The site on the quinol monooxygenase YgiN from Micrococcales offers a binder few large side chains to grip. Its helical part is rich in alanine, with a glutamate and an arginine supplying charge, and beside it a glycine-rich loop runs into a strand. A nanobody has to find its fit on a surface where much of the available chemistry is backbone and methyl groups. Every structure and binding outcome described here is computed rather than measured.

The target sequence is: MTVALYAEFTATPGNLERVRTLIDEFAGVVRAEPGNIRFDAHSVEAHPASIFVYELYRDPAAFEAHLAAPAGAVFNRALTDLVEGGGSTLTMLAPVSISL

The starting nanobody, numbered sequentially along its chain, is: QVQLQESGGGLVQPGGSLRLSCAASGGTFSKASMSWVRQAPGEGREWVSSISASGSAIFYADSVKGRFTIARDNVKNTLYLLMDSLKSDDTAVYYCAKQYLDENSRWKIHWGQGTQVTVSS

Predicted structure:
């Protein structure tokens, strides 16, 4: 049973390039996790400072491992000073029509 | 009100052992990712170990692998760190940290008060 979610965060003025660098580096680490299937970061075209990340994990245990991994704590700490609200918002998804 | 409280620190000789405990209150411990983080005098915080909510995923810093064991008891809402083969470099204040999803779907970190571990001959 896969685990799907998306994360959202908005860079504060002057911080977009730092946020883009951080999410790019973090994405590389996450994609190397055995249980990660997708980690796709996008910016919102009409609001380029707003980042949307689609995430897919093999099963609940893979998602728990992702949450416990130290790279995520490093990333979230760095993000605190660079985004509105000091962190990301995670929204869990249920499948409606998906492939793979 | 304190949500996380560490205990079990103390003075120990090199090669000795200690067991740290972190008692959680007022929250959903069984759904939280838990970590141990330490801070030596004059240094920044160093991550030590993490354990997933179910206990199925466990991670250690290279500096403690093979010597430290993290464990959790979701019935007693307690996190543990078993420290063996202690070295002077392990001297630090040890904090537990709880990562959880709050009511606004945001990941938060809550820190304990810390317990001192001193390894000295």
């Amino acid at each position: 049973m896969t685990v799907a979610l998306y994360a959202e965060f908005t860079a504060t003025p002057g911080n977009l390039e730092r946020v883009r660098t951080l999410i790019d580096e973090f994405a590389g680490v996450v994609r190397a996790e055995p249980g990660n299937i997708r980690f796709d970061a996008h910016s919102v075209e009409a609001h380029p400072a707003s980042i949307f990340v689609y995430e897919l994990y093999r099963d609940p245990a893979a998602f728990e491992a992702h949450l416990a991994a130290p790279a995520g704590a490093v990333f979230n700490r760095a993000l605190t000073d660079l985004v509105e609200g000091g962190g990301s918002t995670l929204t869990m998804l249920a499948p409606v029509s998906i492939s793979l | 009100q304190v949500q996380l409280q560490e205990s079990g620190g103390g003075l120990v000789q090199p090669g000795g052992s200690l067991r740290l405990s972190c008692a959680a209150s007022g929250g959903t411990f069984s759904k939280a990712s838990m970590s141990w983080v330490r801070q030596a005098p004059g240094e920044g915080r160093e991550w030590v170990s993490s354990i997933s909510a179910s206990g199925s995923a466990i991670f250690y810093a290279d500096s403690v692998k093979g010597r430290f064991t993290i464990a959790r008891d979701n019935v007693k809402n307690t996190l543990y760190l078993l420290m063996d083969s202690l070295k002077s470099d392990d001297t630090a204040v040890y904090y537990c940290a709880k990562q959880y999803l709050d009511e606004n779907s945001r990941w938060k970190i809550h820190w304990g008060q810390g317990t001192q571990v001193t390894v000295s001959s």

In the starting model, the binder's CDR2 lies against the helical part. S52 and S54 meet target E64, S50 hydrogen-bonds to the backbone of target A68, and A57 and F59 cover nearby alanines. Framework W47 rests on target P70. In CDR3, W107 lies against target L67, and S105 pairs backbone to backbone with target L90. This design is the current lead at the outset, and each variant is made from the lead and compared with it.

R106E, in CDR3, is predicted to be strongly deleterious. The arginine only grazes target E84, G85, G87, S88 and T89, yet with glutamate the binder cannot be placed reliably. An acid near target E84 may be unwelcome, but such light contacts hardly explain so large a loss.

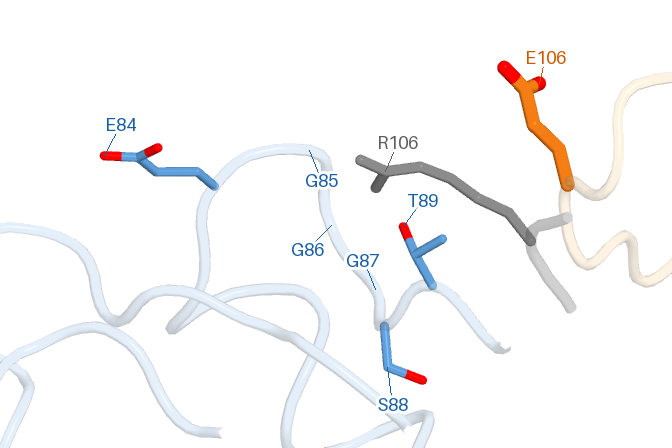
R106E beside target E84 to T89, with the old side chain in gray, the new one in orange and target residues in blue. Dashes in these pictures mark polar contacts in a single prediction; only those that persist from model to model count as bonds in the text.

S105T, one position earlier, is predicted to stabilize the complex and becomes the current lead. The backbone bond to target L90 persists. Binder R106 gains a hydrogen bond to the backbone of target E84, and framework W111 settles against target R77, although binder R45 also brings a like charge near that arginine. Threonine keeps the hydroxyl and adds a branch that favors extended backbone, which may steady the loop.

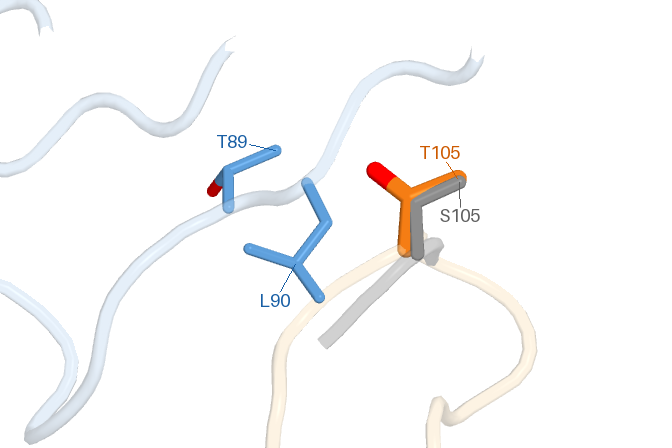
S105T with target T89 and L90.

In CDR2, S56F is predicted to destabilize the complex severely. The lead's serine hydrogen-bonds to target E64, and the variant has no dependable binding mode. Phenylalanine cannot donate that bond and probably crowds the carboxylate too.

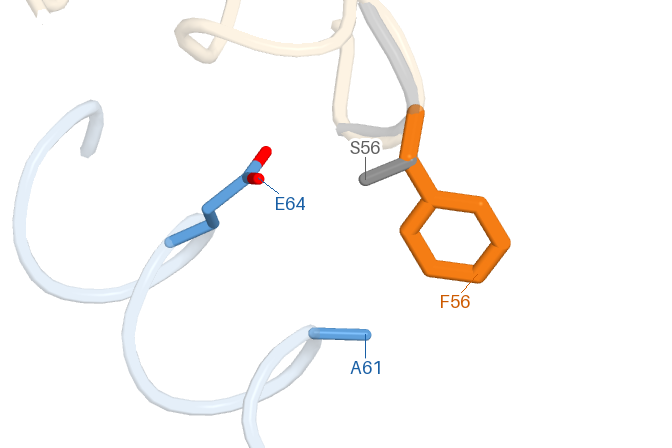
S56F with target A61 and E64.

The CDR3 substitution T105V is predicted to be highly deleterious. Threonine bonds to target L90 through its backbone, which valine could also do, yet the model finds no convincing pose. Since the two side chains have almost the same shape, the hydroxyl appears to matter, perhaps in organizing the loop.

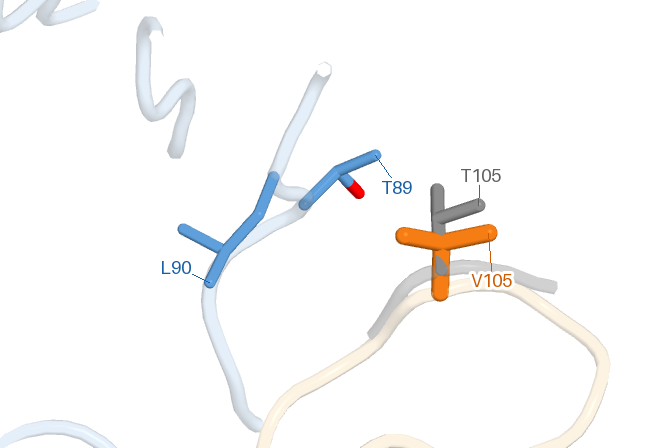
T105V with target T89 and L90.

W107L, also in CDR3, is predicted to destabilize the complex. Tryptophan lies against target L67 and N76 and shares a backbone hydrogen bond with target S88, whereas leucine contacts only target L90. Binder Q99 gains a bond to the backbone of target L67, but binder F59, Q99 and R106 each lose some packing. The broad indole seems to span the helix and strand in a way leucine cannot.

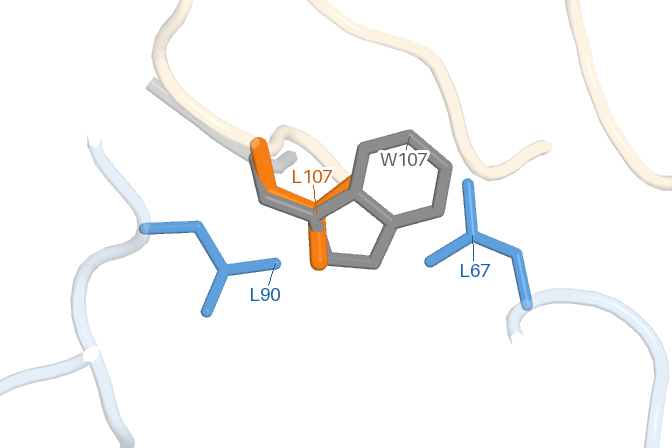
W107L with target L67 and L90.

A53Y, in CDR2, is predicted to be neutral and is not carried forward. Alanine and tyrosine alike just brush target E64, suggesting that the ring has room but nothing useful to reach.

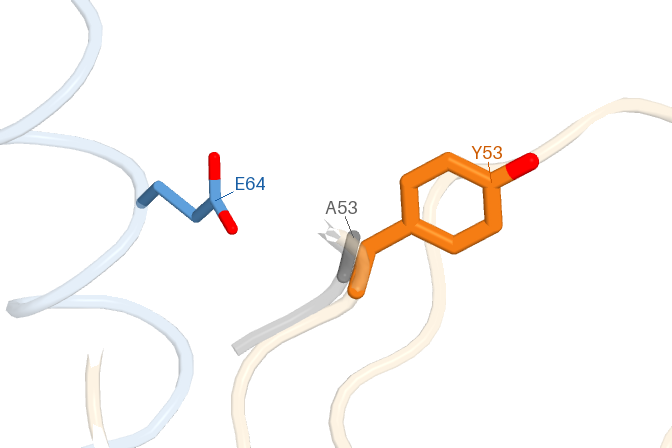
A53Y with target E64.

For N104Y in CDR3, the predicted effect is deleterious. Asparagine makes glancing contact with target T89, while tyrosine finds no lasting partner. Binder S33 loses its bond to the backbone of target L67, and binder Q99 leaves target A73. The cost looks indirect, possibly through a change in loop shape.

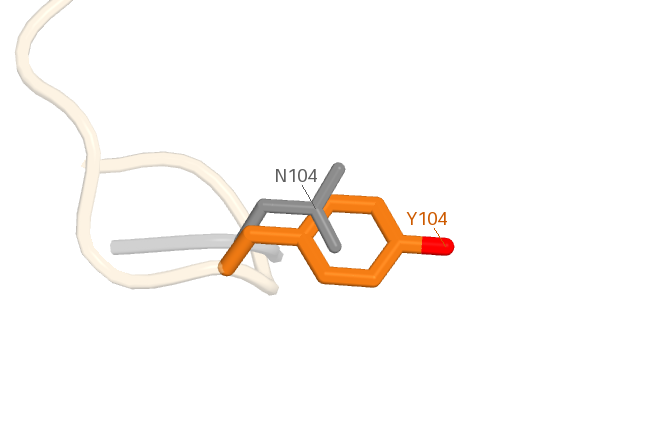
N104Y, with no target residue close enough to be drawn.

Q99Y, near the start of CDR3, is predicted to destabilize the complex greatly. Glutamine sits against target A73 and hydrogen-bonds to target N76; with tyrosine, the binder's placement becomes uncertain. A rigid ring probably cannot fit where the slender amide does.

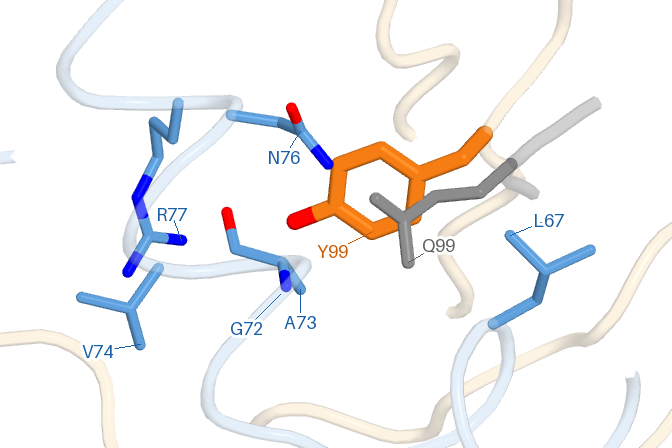
Q99Y with target L67, A73, N76, R77 and their neighbors.

In CDR1, S33W is predicted to be strongly deleterious. Serine tucks against target A68 and bonds to the backbone of target L67, and the variant yields no trustworthy complex. So close to the target's main chain, there is likely no space for an indole.

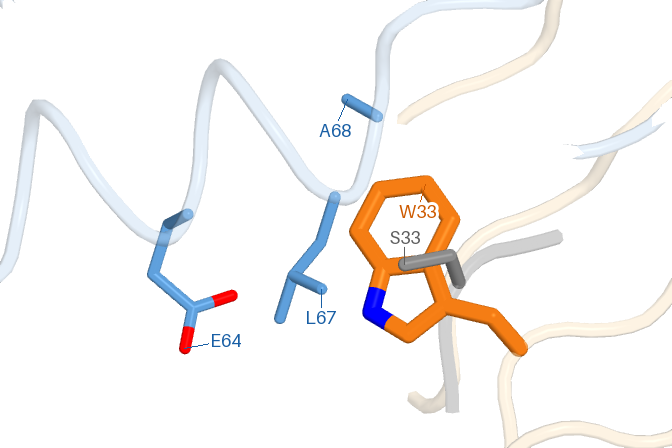
S33W with target E64, L67 and A68.

S52F, in CDR2, brings a large predicted destabilization. The serine both touches and hydrogen-bonds to target E64, and phenylalanine leaves the pose unresolved. As at binder position 56, a bulky nonpolar ring seems a poor replacement for a small donor beside this acid.

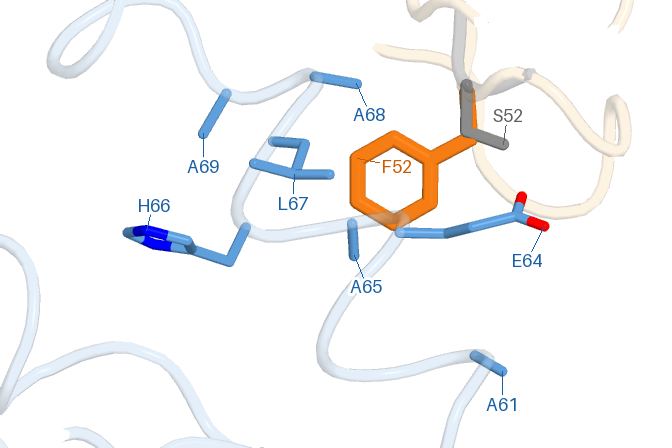
S52F with target A61 and E64 to A69.

Back in CDR3, R106H is predicted to be severely deleterious. In the current lead, arginine bonds to the backbone of target E84 and G87 and lies along target G85 and G87. The histidine variant has no reliable pose, perhaps because a short, polar ring can reproduce neither the reach nor the aliphatic surface.

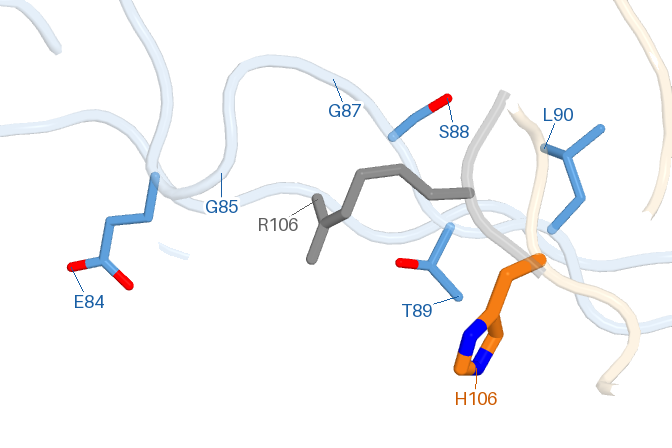
R106H with target E84, G85 and G87 to L90.

The CDR2 substitution S50I is predicted to destabilize the complex. It trades a hydrogen bond to the backbone of target A68 for packing against target A68 and P70. Binder W47 shifts from target P70 to A73, and binder S33 and F59 lose contact with target A68 and A65, respectively. The extra bulk apparently unseats its neighbors.

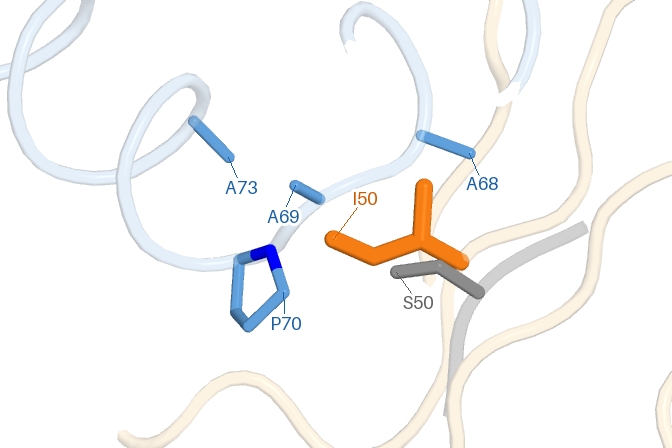
S50I with target A68, A69, P70 and A73.

Shortening a CDR3 side chain with L101V is predicted to be deleterious. Leucine rests on target L90, which valine scarcely reaches, and binder Q99, R106 and W107 also lose some packing. Length seems to count here as well as hydrophobicity.

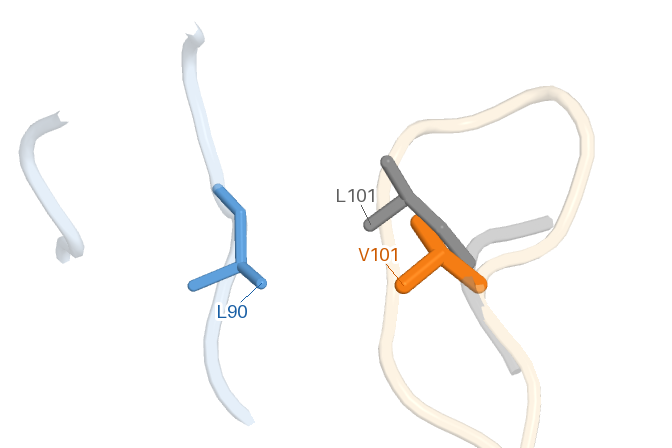
L101V with target L90.

R106Q is predicted to destabilize the complex sharply. The arginine's contacts along the target's glycine-rich loop give way to an ill-defined binding mode. Glutamine can donate hydrogen bonds, so that ability alone appears insufficient at this CDR3 position.

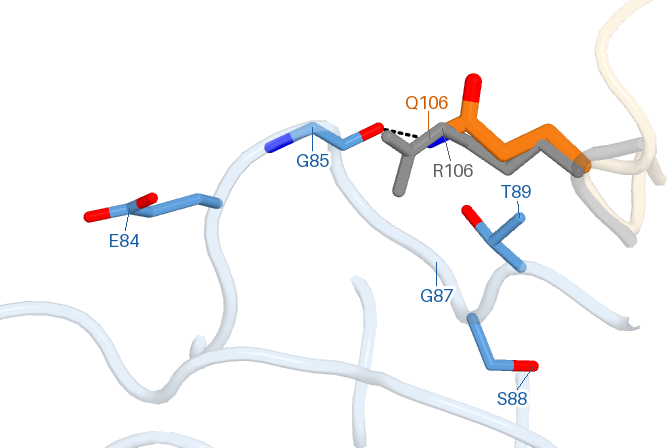
R106Q with target E84, G85, G87, S88 and T89.

At the same position, R106L is predicted to be beneficial, and it joins S105T in the current lead. Leucine gives up the arginine's hydrogen bonds and lies against target G87 and S88. Taken with the glutamate, histidine and glutamine variants, this suggests that the patch favors aliphatic surface, which arginine's long stem may have partly supplied. A positive charge is evidently dispensable.

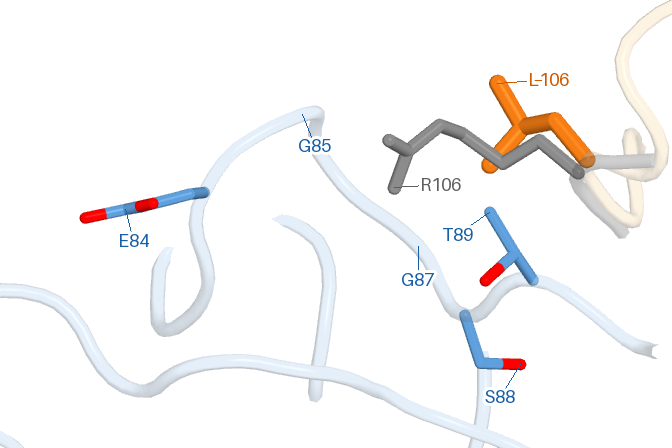
R106L with target E84, G85, G87, S88 and T89.

Next door, T105I is predicted to be strongly deleterious. The backbone bond to target L90 disappears, and isoleucine makes no consistent contact. Binder S33 and S50 also lose their bonds to the helix backbone. As with valine, branching without a hydroxyl seems unable to hold the arrangement together.

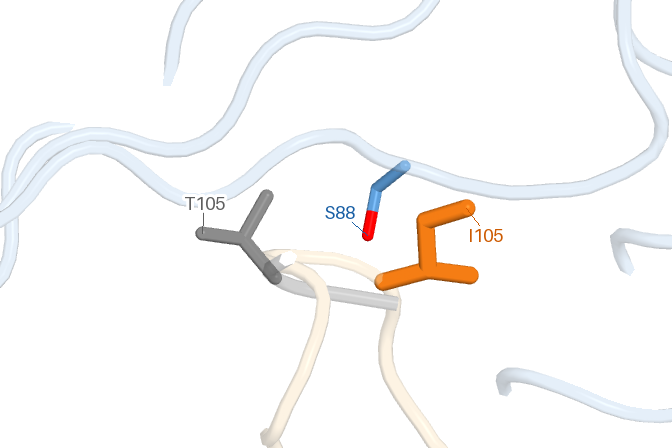
T105I with target S88.

F59L, in CDR2, is predicted to cause a major destabilization. The phenyl ring covers target A65, A68, A69 and P70, and with leucine no credible pose emerges. This run of small residues probably needs a wide, flat face laid over it.

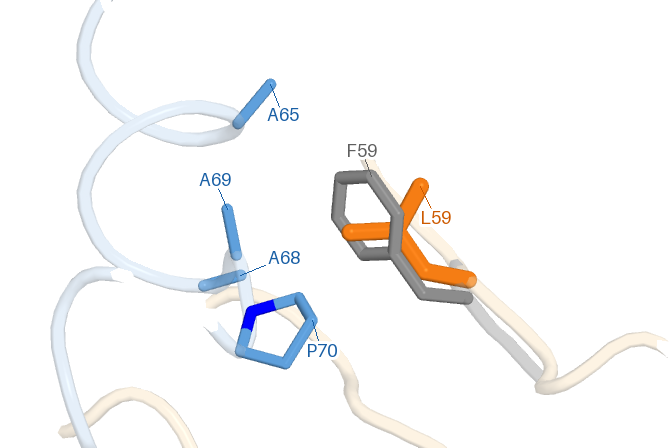
F59L with target A65, A68, A69 and P70.

The CDR1 substitution S33V is predicted to stabilize the complex and is added to the current lead. Valine replaces the hydrogen bond to the backbone of target L67 with packing against target L67 and A68. Binder S50 also loses its bond to target A68. A compact nonpolar group apparently repays both losses, fitting where tryptophan likely cannot.

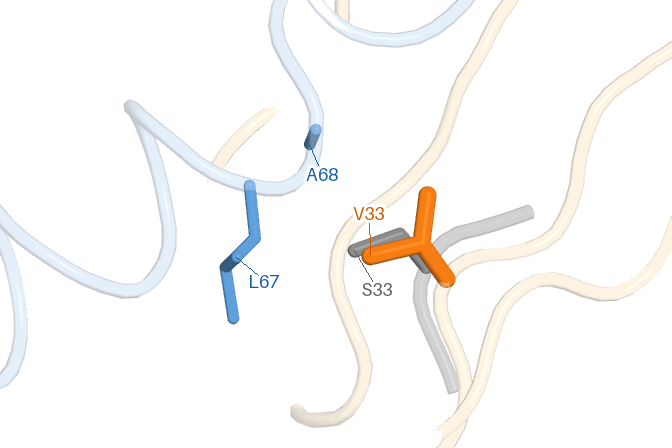
S33V with target L67 and A68.

In CDR3, I109E is predicted to be beneficial and is kept. Isoleucine leans on target N76, whereas glutamate forms a salt bridge with target R77. Pairing that charge plausibly suits this polar end of the helix better than covering it with hydrocarbon.

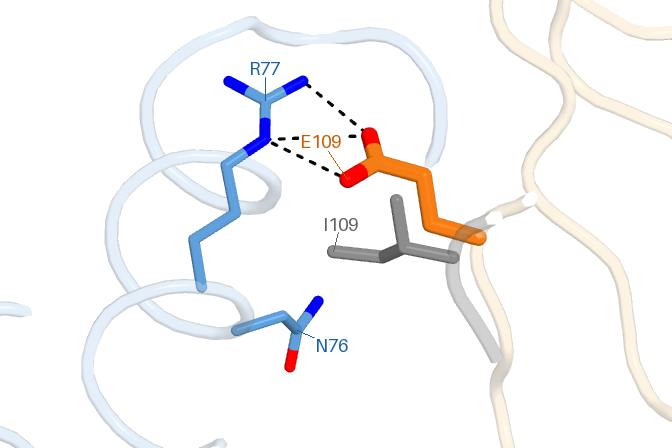
I109E with target N76 and R77.

The best design overall carries S33V, S105T, R106L and I109E. Its complex is predicted to be far more favorable than that of the starting nanobody, and its interface is modelled with confidence.

Its sequence is: QVQLQESGGGLVQPGGSLRLSCAASGGTFSKAVMSWVRQAPGEGREWVSSISASGSAIFYADSVKGRFTIARDNVKNTLYLLMDSLKSDDTAVYYCAKQYLDENTLWKEHWGQGTQVTVSS

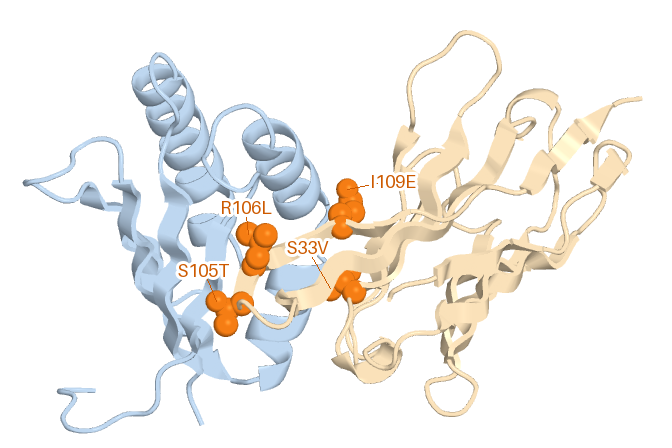
The whole final complex, with the target in pale blue, the binder in pale orange and side chains that differ from the start as orange spheres.

On the helical side of this target, the predictions favor small hydrogen-bond donors at binder positions 52, 54 and 56 around target E64. They also favor aromatic cover from binder F59 and W47 over the target's alanines and P70, and a compact nonpolar residue at binder position 33 against target L67 and A68. An acid at binder position 109 pairs with target R77, with binder W111 alongside.

Along the target strand from S88 to L90, they favor backbone pairing through binder positions 105 and 107, with threonine at the first and tryptophan at the second, supported by leucines at 101 and 106. The binder changes to avoid are large rings at 33, 52, 56, 99 and 104, extra bulk at 50, loss of the hydroxyl at 105, shorter polar residues at 106, and smaller side chains at 59, 101 and 107.